Nanobody variants against a DUF3718 domain-containing protein

This site asks a binder to do two chemically opposed jobs at once. Part of it is a greasy surface of valines, alanines and other nonpolar side chains, which is best covered by nonpolar groups that shed water. Around that lie arginines, a glutamate, glutamines and exposed backbone, which lose their own water on binding and need charged or polar partners in return. A side chain that suits one part can be a poor neighbour for the other, even a short distance away.

The target is a DUF3718 domain-containing protein from Silicimonas sp., and the binder is a nanobody. Both the structures and the binding outcomes described here come from computation; nothing was measured in the laboratory. Residues are numbered sequentially along each chain as shown, not by an antibody scheme.

Target sequence: MKIETAALVAMSVLATDALAESPAQPLRGLFCASEAHLDAALIRYQAGENMAVILAQLNEFEQVCTLADRISYIVTAPIALGRAGSSGPFKYRAILVAVQVGANLRQIEPPVAVFFFREMPIENAAMET
Starting nanobody: EVQLLESGGGLVQPGGSLRLSCAASGRTSGINDMAWFRQAPGKERELVSEITRGGSTSYADSVKGRFTISRDNSKNTLYLQMNSLKPEDTAVYYCNALVNSNFRFLDYWGQGTLVTVSS

Predicted starting complex, target first:
């Protein structure tokens, strides 16, 4: 069963840039405003700190990272930024184009850059040059 | 942090028209998009229409051509013009705002306004 709104957004993205993206999929997890913020969170998380505490401290003056756990982020054009250390997660920069709230896809205007990580590499992500 | 208050619901005959309003207050500068949902008795809440900050709109197939969503950013108010109303449009209509705090997204709901279309 296919979500009609999600399929429409994905078809529009795929129609305009068929060579650039992995299929748009809902993602959850840690998203940050910059690679530096992502790295700061990852270093502390890998050292065993609680993510809620990390985020409270990083976000003290402005929201620079968030944990997307109820609302899924729909991203496009992922760019691989390398691993966090020799065995750490794979880092990416991508464009947030929509969010999924339950069954409903909500388009983001304007799109924004987000930084995140994955334990498994994203197939066909572009490489940072 | 964002409060939403709907108004404009009521009883109307088939073929009639209503205009719903939703006043947003509180920290409204982060509202990314707004939407109308509805829930008929015994049914799941469904998306009726949405409008982005840039003015792009979408509609459920069941209301296309009959309903028009609009937004007055200076008043932080969302509208739904409902024409050619049918008994199946009877529902509680909810205002919804998707709010951006930097890149964190949260949604907020109003309490709803009842629309009854009855002959």

In the starting model, the binder's CDR3 supplied most of the contacts. Its F103 lay against a nonpolar patch that included the target's A33, C65 and V114, while its F105 covered the target's Y73, L96, V99 and I108. Binder residues D33 (CDR1) and E50 (CDR2) formed salt bridges with the target's R106, and D107 (CDR3) formed one with the target's R70. T52 (CDR2) hydrogen-bonded to the target's E109. Each variant below was made from the best design so far.

1. N32S, in CDR1, scored below the starting design. N32 had made only marginal contact with the target's Q107, I108 and E109. The serine variant gave no reliable placement, so its new contacts cannot be described. Serine is shorter than asparagine and lacks the amide, which may have left less to offer this polar edge. N32 was kept.

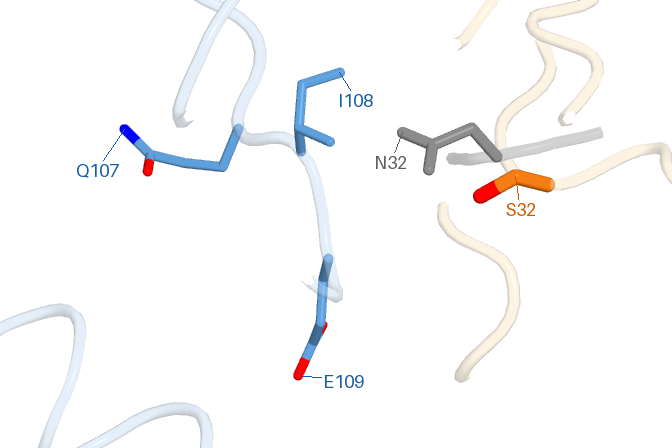
N32S in close-up, with the old side chain in gray, the new one in orange and the target's Q107, I108 and E109 in blue. Only one of the repeated predictions is pictured each time, with dashes for its possible hydrogen bonds; some don't hold up in repeat predictions, and the text doesn't count them.

2. F105K, in CDR3, was inferior by the score. The phenylalanine had covered the target's Y73, L96, V99 and I108, a largely nonpolar group. No trustworthy pose came out for the lysine variant. A likely reason is that lysine's positive charge is costly to bury against such neighbours. F105 stayed in place.

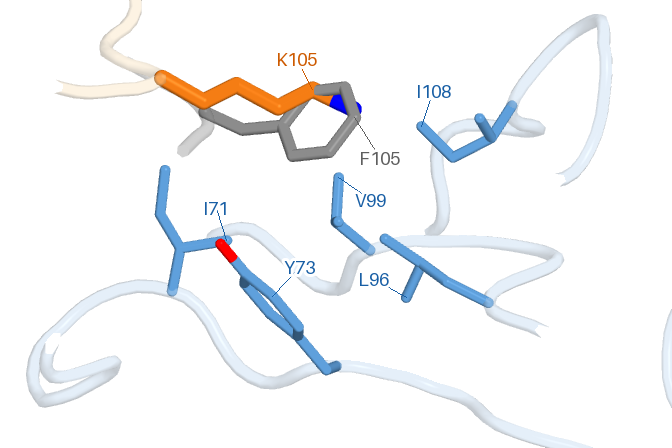
F105K laid onto the earlier design's pose, beside the target's I71, Y73, L96, V99 and I108.

3. With F105R, at the same CDR3 position, the prediction was again harmful. Arginine took the place of the ring over the target's Y73, L96, V99 and I108, and the model could not settle on a binding pose. Arginine is longer than lysine and its charge is more spread out, but it is still a charge, which probably suits this greasy surface poorly. The starting design remained the best so far.

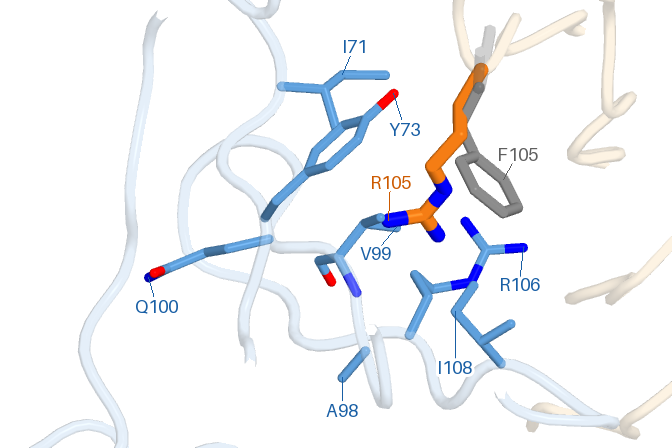
F105R laid onto the earlier design's pose, near the target's Y73, V99, R106 and I108.

4. F103I, also in CDR3, scored far above the starting design and was carried forward. F103 had rested on the target's F31, C32, A33, V64, C65, T66 and V114. I103 kept all of these neighbours except F31, and its backbone still hydrogen-bonded to the target's Y73. Since so little else changed, the gain may reflect a better fit of isoleucine's branched shape than of a flat ring.

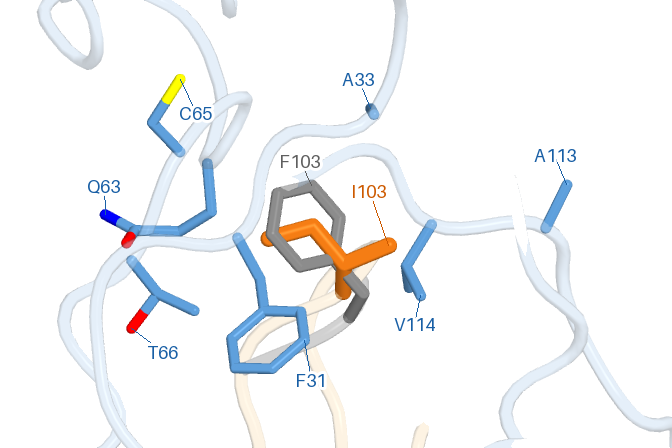
F103I in close-up, with the target's F31, A33, Q63, C65, T66, A113 and V114.

5. D33P, in CDR1, was predicted to be harmless, scoring about level with the best design so far. D33 had paired with the target's R106; P33 still touched that arginine but could not form a salt bridge. Elsewhere, the binder's E50 gained contact with R106 and a hydrogen bond to the backbone of the target's Q107, and N32 gained one to the backbone of P110. G54 lost its backbone hydrogen bond to the target's E109. The new polar contacts may have offset the lost charge pair. D33 was retained.

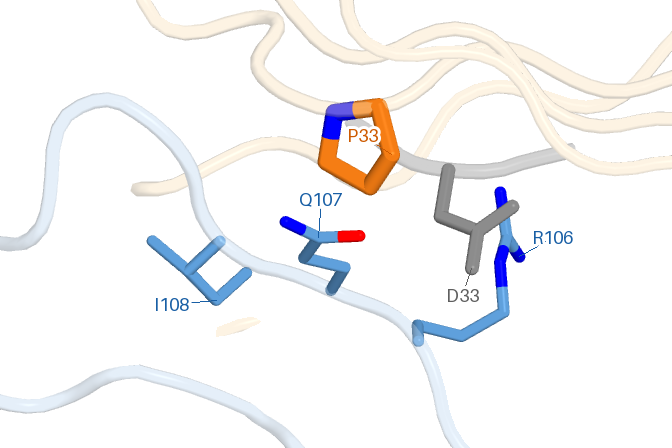
D33P in close-up, with the target's R106, Q107 and I108.

6. I103L, in CDR3, scored below the best design so far. Leucine kept the backbone hydrogen bond to the target's Y73 and the contacts with C32, A33 and V114, but lost those with V64, C65 and T66. Leucine and isoleucine are equally greasy and the same size, so the difference probably lies in where the side chain branches. I103 was kept.

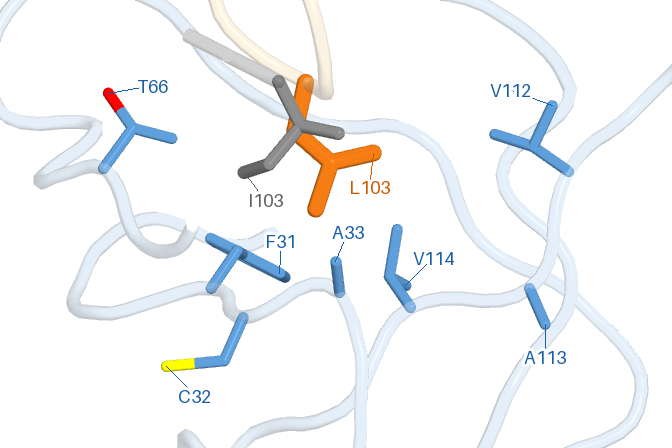
I103L in close-up, with the target's F31, C32, A33, T66, V112, A113 and V114.

7. I103M, at the same position, was far inferior by the score. Methionine lost the same neighbours as leucine had, the target's V64, C65 and T66, and kept the same others. Its unbranched, flexible chain may fill the patch less well, but the contacts do not show why it fell so much further than leucine. I103 stayed.

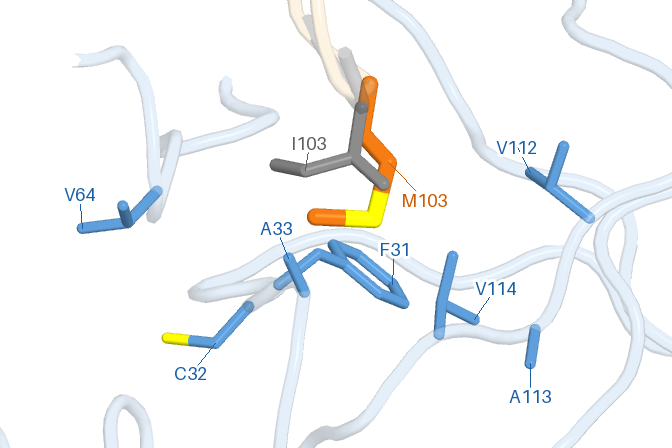
I103M in close-up, with the target's F31, C32, A33, V64, V112, A113 and V114.

8. D107Y, near the end of CDR3, made no real difference to the score. D107 had held a salt bridge with the target's R70 and touched V101. Y107 gave up the salt bridge, kept V101, and added contact and a hydrogen bond with the target's R106. One polar interaction seems to have stood in for another. The mutation was not carried forward.

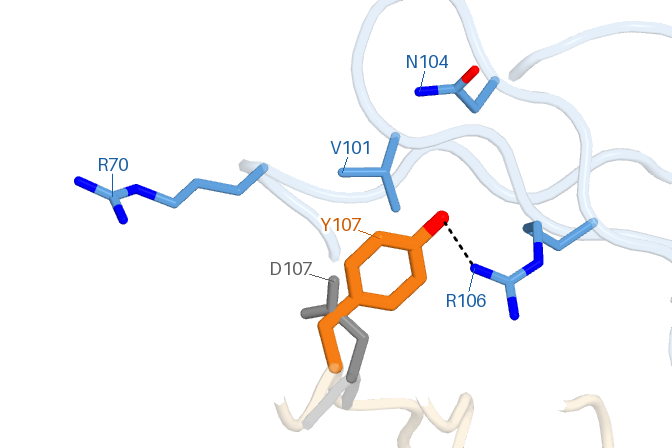
D107Y in close-up, with the target's R70, V101, N104 and R106.

9. L106F, in CDR3, scored above the best design so far and was carried forward. Residue 106 itself made only slight contact with the target's I71, both before and after. The visible changes were next door: the binder's F105 now reached I71, and R104 hydrogen-bonded to the target's Q63. The larger aromatic side chain may have shifted its neighbours favourably, though the contacts do not prove it.

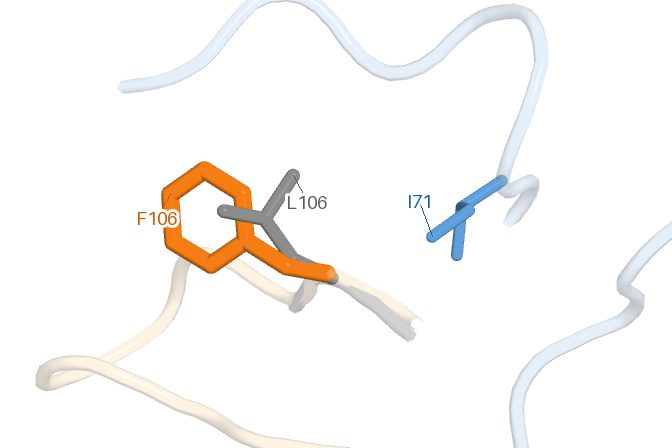
L106F in close-up, with the target's I71.

10. G54S/L98V, in CDR2 and CDR3, was superior by the score, and both mutations were carried forward. S54 formed hydrogen bonds to the target's E109 through both its backbone and its side chain, where G54 had only brushed against it. V98 kept contact with the target's R106 but lost V99. The binder's R53 also gained a hydrogen bond to the backbone of E109. Serine's hydroxyl offers a polar partner that glycine lacks, but the two mutations came together, so neither can be given the credit.

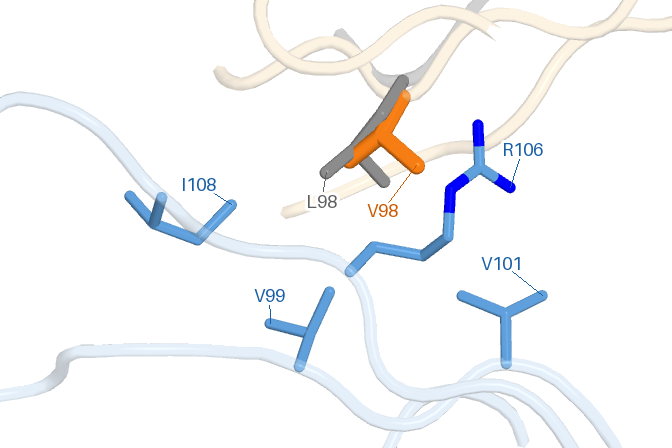
L98V from this variant, with the target's V99, V101, R106 and I108.

11. N32W/F105I, in CDR1 and CDR3, scored far below the best design so far. N32 had touched the target's I108 and hydrogen-bonded to the backbone of E109, while F105 covered I71, Y73, L96, V99 and I108. No dependable pose emerged for the variant. Tryptophan cannot replace asparagine's amide, and isoleucine has no ring; which loss mattered more is unknown. Both original residues stayed.

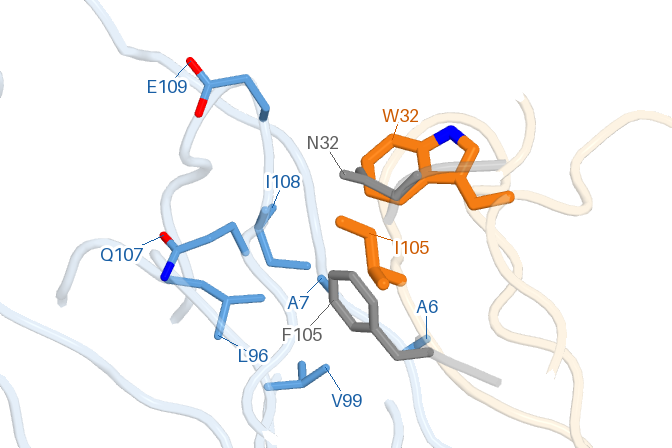
N32W and F105I in close-up, with the target's L96, V99, Q107, I108 and E109 among the residues drawn.

12. T52L/I103Y, in CDR2 and CDR3, was predicted to be strongly harmful. T52 had rested against the target's Q107 and E109, and I103 against A33, V64, C65, T66 and V114. The variant's placement was too uncertain to read contacts from. Tyrosine puts a bulky ring with a polar hydroxyl where isoleucine had sat, a plausible problem, but T52L may have contributed. Neither mutation was kept.

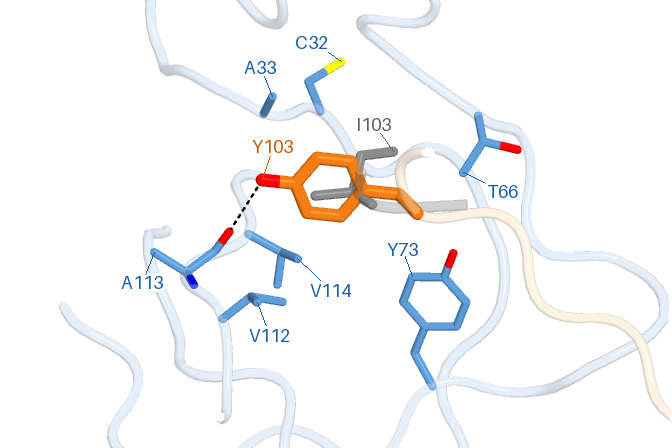
I103Y from this variant, with the target's C32, A33, T66, Y73, V112, A113 and V114.

13. T52V/N96W, in CDR2 and CDR3, fell far below the best design so far. T52 had lain against the target's Q107 and E109, and N96 had hydrogen-bonded to R106. The model found no convincing pose for the pair. Both mutations put nonpolar or mostly nonpolar side chains beside polar target residues, which may explain the drop without showing which one caused it. T52 and N96 remained.

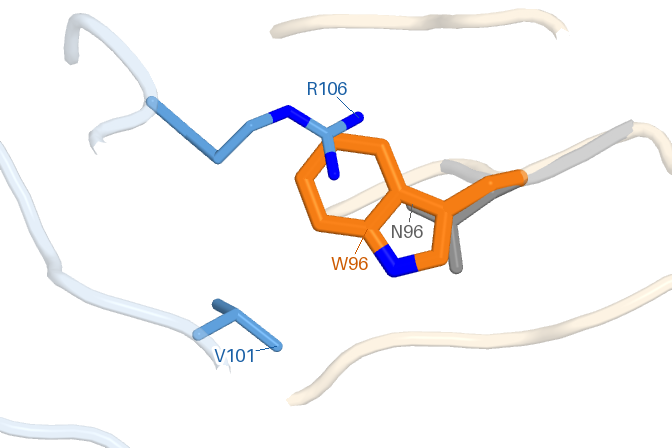
N96W from this variant, laid onto the earlier design's pose beside the target's V101 and R106.

14. E50V/I103N, in CDR2 and CDR3, was far inferior by the score. E50 had formed a salt bridge with the target's R106, and I103 had covered the nonpolar patch around A33, C65 and V114. Again, the binding pose could not be trusted. Each mutation reversed the local chemistry, removing a charge at one position and placing a polar amide against greasy neighbours at the other. Their separate effects are unknown, and both were dropped.

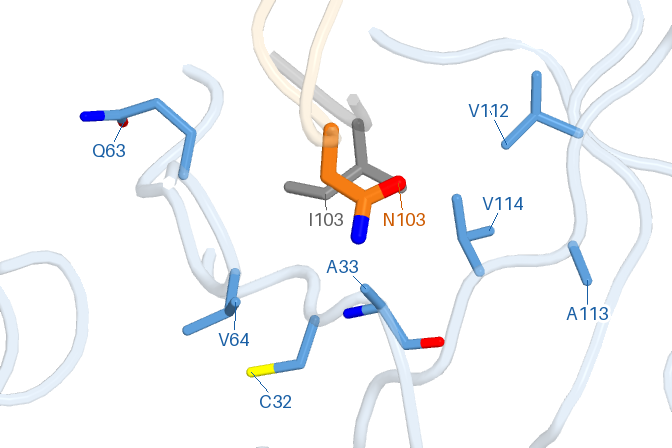
I103N from this variant, laid onto the earlier design's pose near the target's C32, A33, Q63, V64, V112, A113 and V114.

15. N32P/I103V, in CDR1 and CDR3, also scored far below the best design so far. N32 had hydrogen-bonded to the backbone of the target's E109, and I103 had filled the patch around A33, V64, C65, T66 and V114. The variant yielded no pose firm enough to interpret. Proline's side chain cannot form N32's hydrogen bond, a likely cost, but valine is also smaller than isoleucine and may have added to the loss. N32 and I103 were retained.

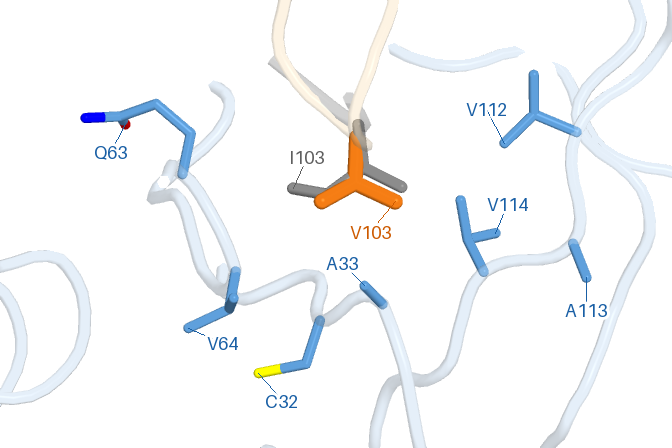
I103V from this variant, laid onto the earlier design's pose near the target's C32, A33, Q63, V64, V112, A113 and V114.

The best design overall was therefore the one carrying F103I, L106F, G54S and L98V, predicted to be far superior to the starting nanobody.

Final nanobody: EVQLLESGGGLVQPGGSLRLSCAASGRTSGINDMAWFRQAPGKERELVSEITRSGSTSYADSVKGRFTISRDNSKNTLYLQMNSLKPEDTAVYYCNAVVNSNIRFFDYWGQGTLVTVSS

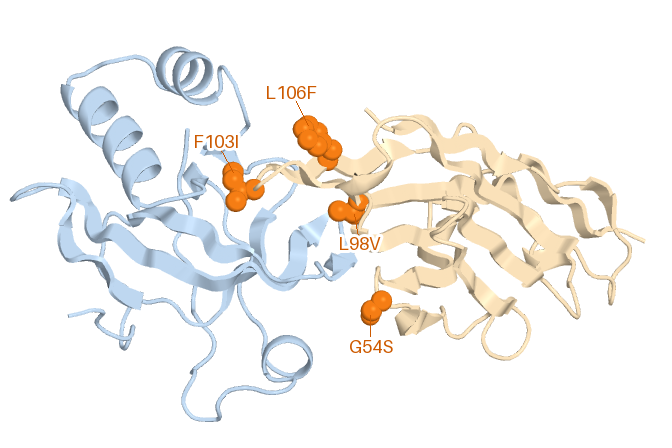
The whole final complex, with the target in pale blue, the binder in pale orange and the side chains that differ from the start as orange spheres.

What the predictions favor at this target is a greasy core in CDR3 with polar and charged contacts around it. Binder position 103 is the most telling. Isoleucine is favored against the target's A33, V64, C65, T66 and V114; phenylalanine, leucine and methionine all scored lower, and tyrosine, asparagine and valine failed only in pairs, so their own effects are less certain. Position 105 favors phenylalanine over the target's I71, Y73, L96, V99 and I108. Lysine and arginine are best avoided there, while isoleucine remains unproven because it came with N32W. Phenylalanine at 106 is also favored, for reasons the contacts only partly show.

Around that core, the target's R106 calls for acidic or polar partners. E50 and N96 are worth keeping, though each was changed only alongside another mutation. D33 and D107 look more replaceable, since proline and tyrosine there cost little by the score. Along the target's Q107 to E109 edge, the predictions favor small or polar side chains: N32, T52 and, together with V98, S54. Serine at 32 was inferior on its own; the other changes at 32 and 52 came in failed pairs, so the case against them is suggestive rather than settled.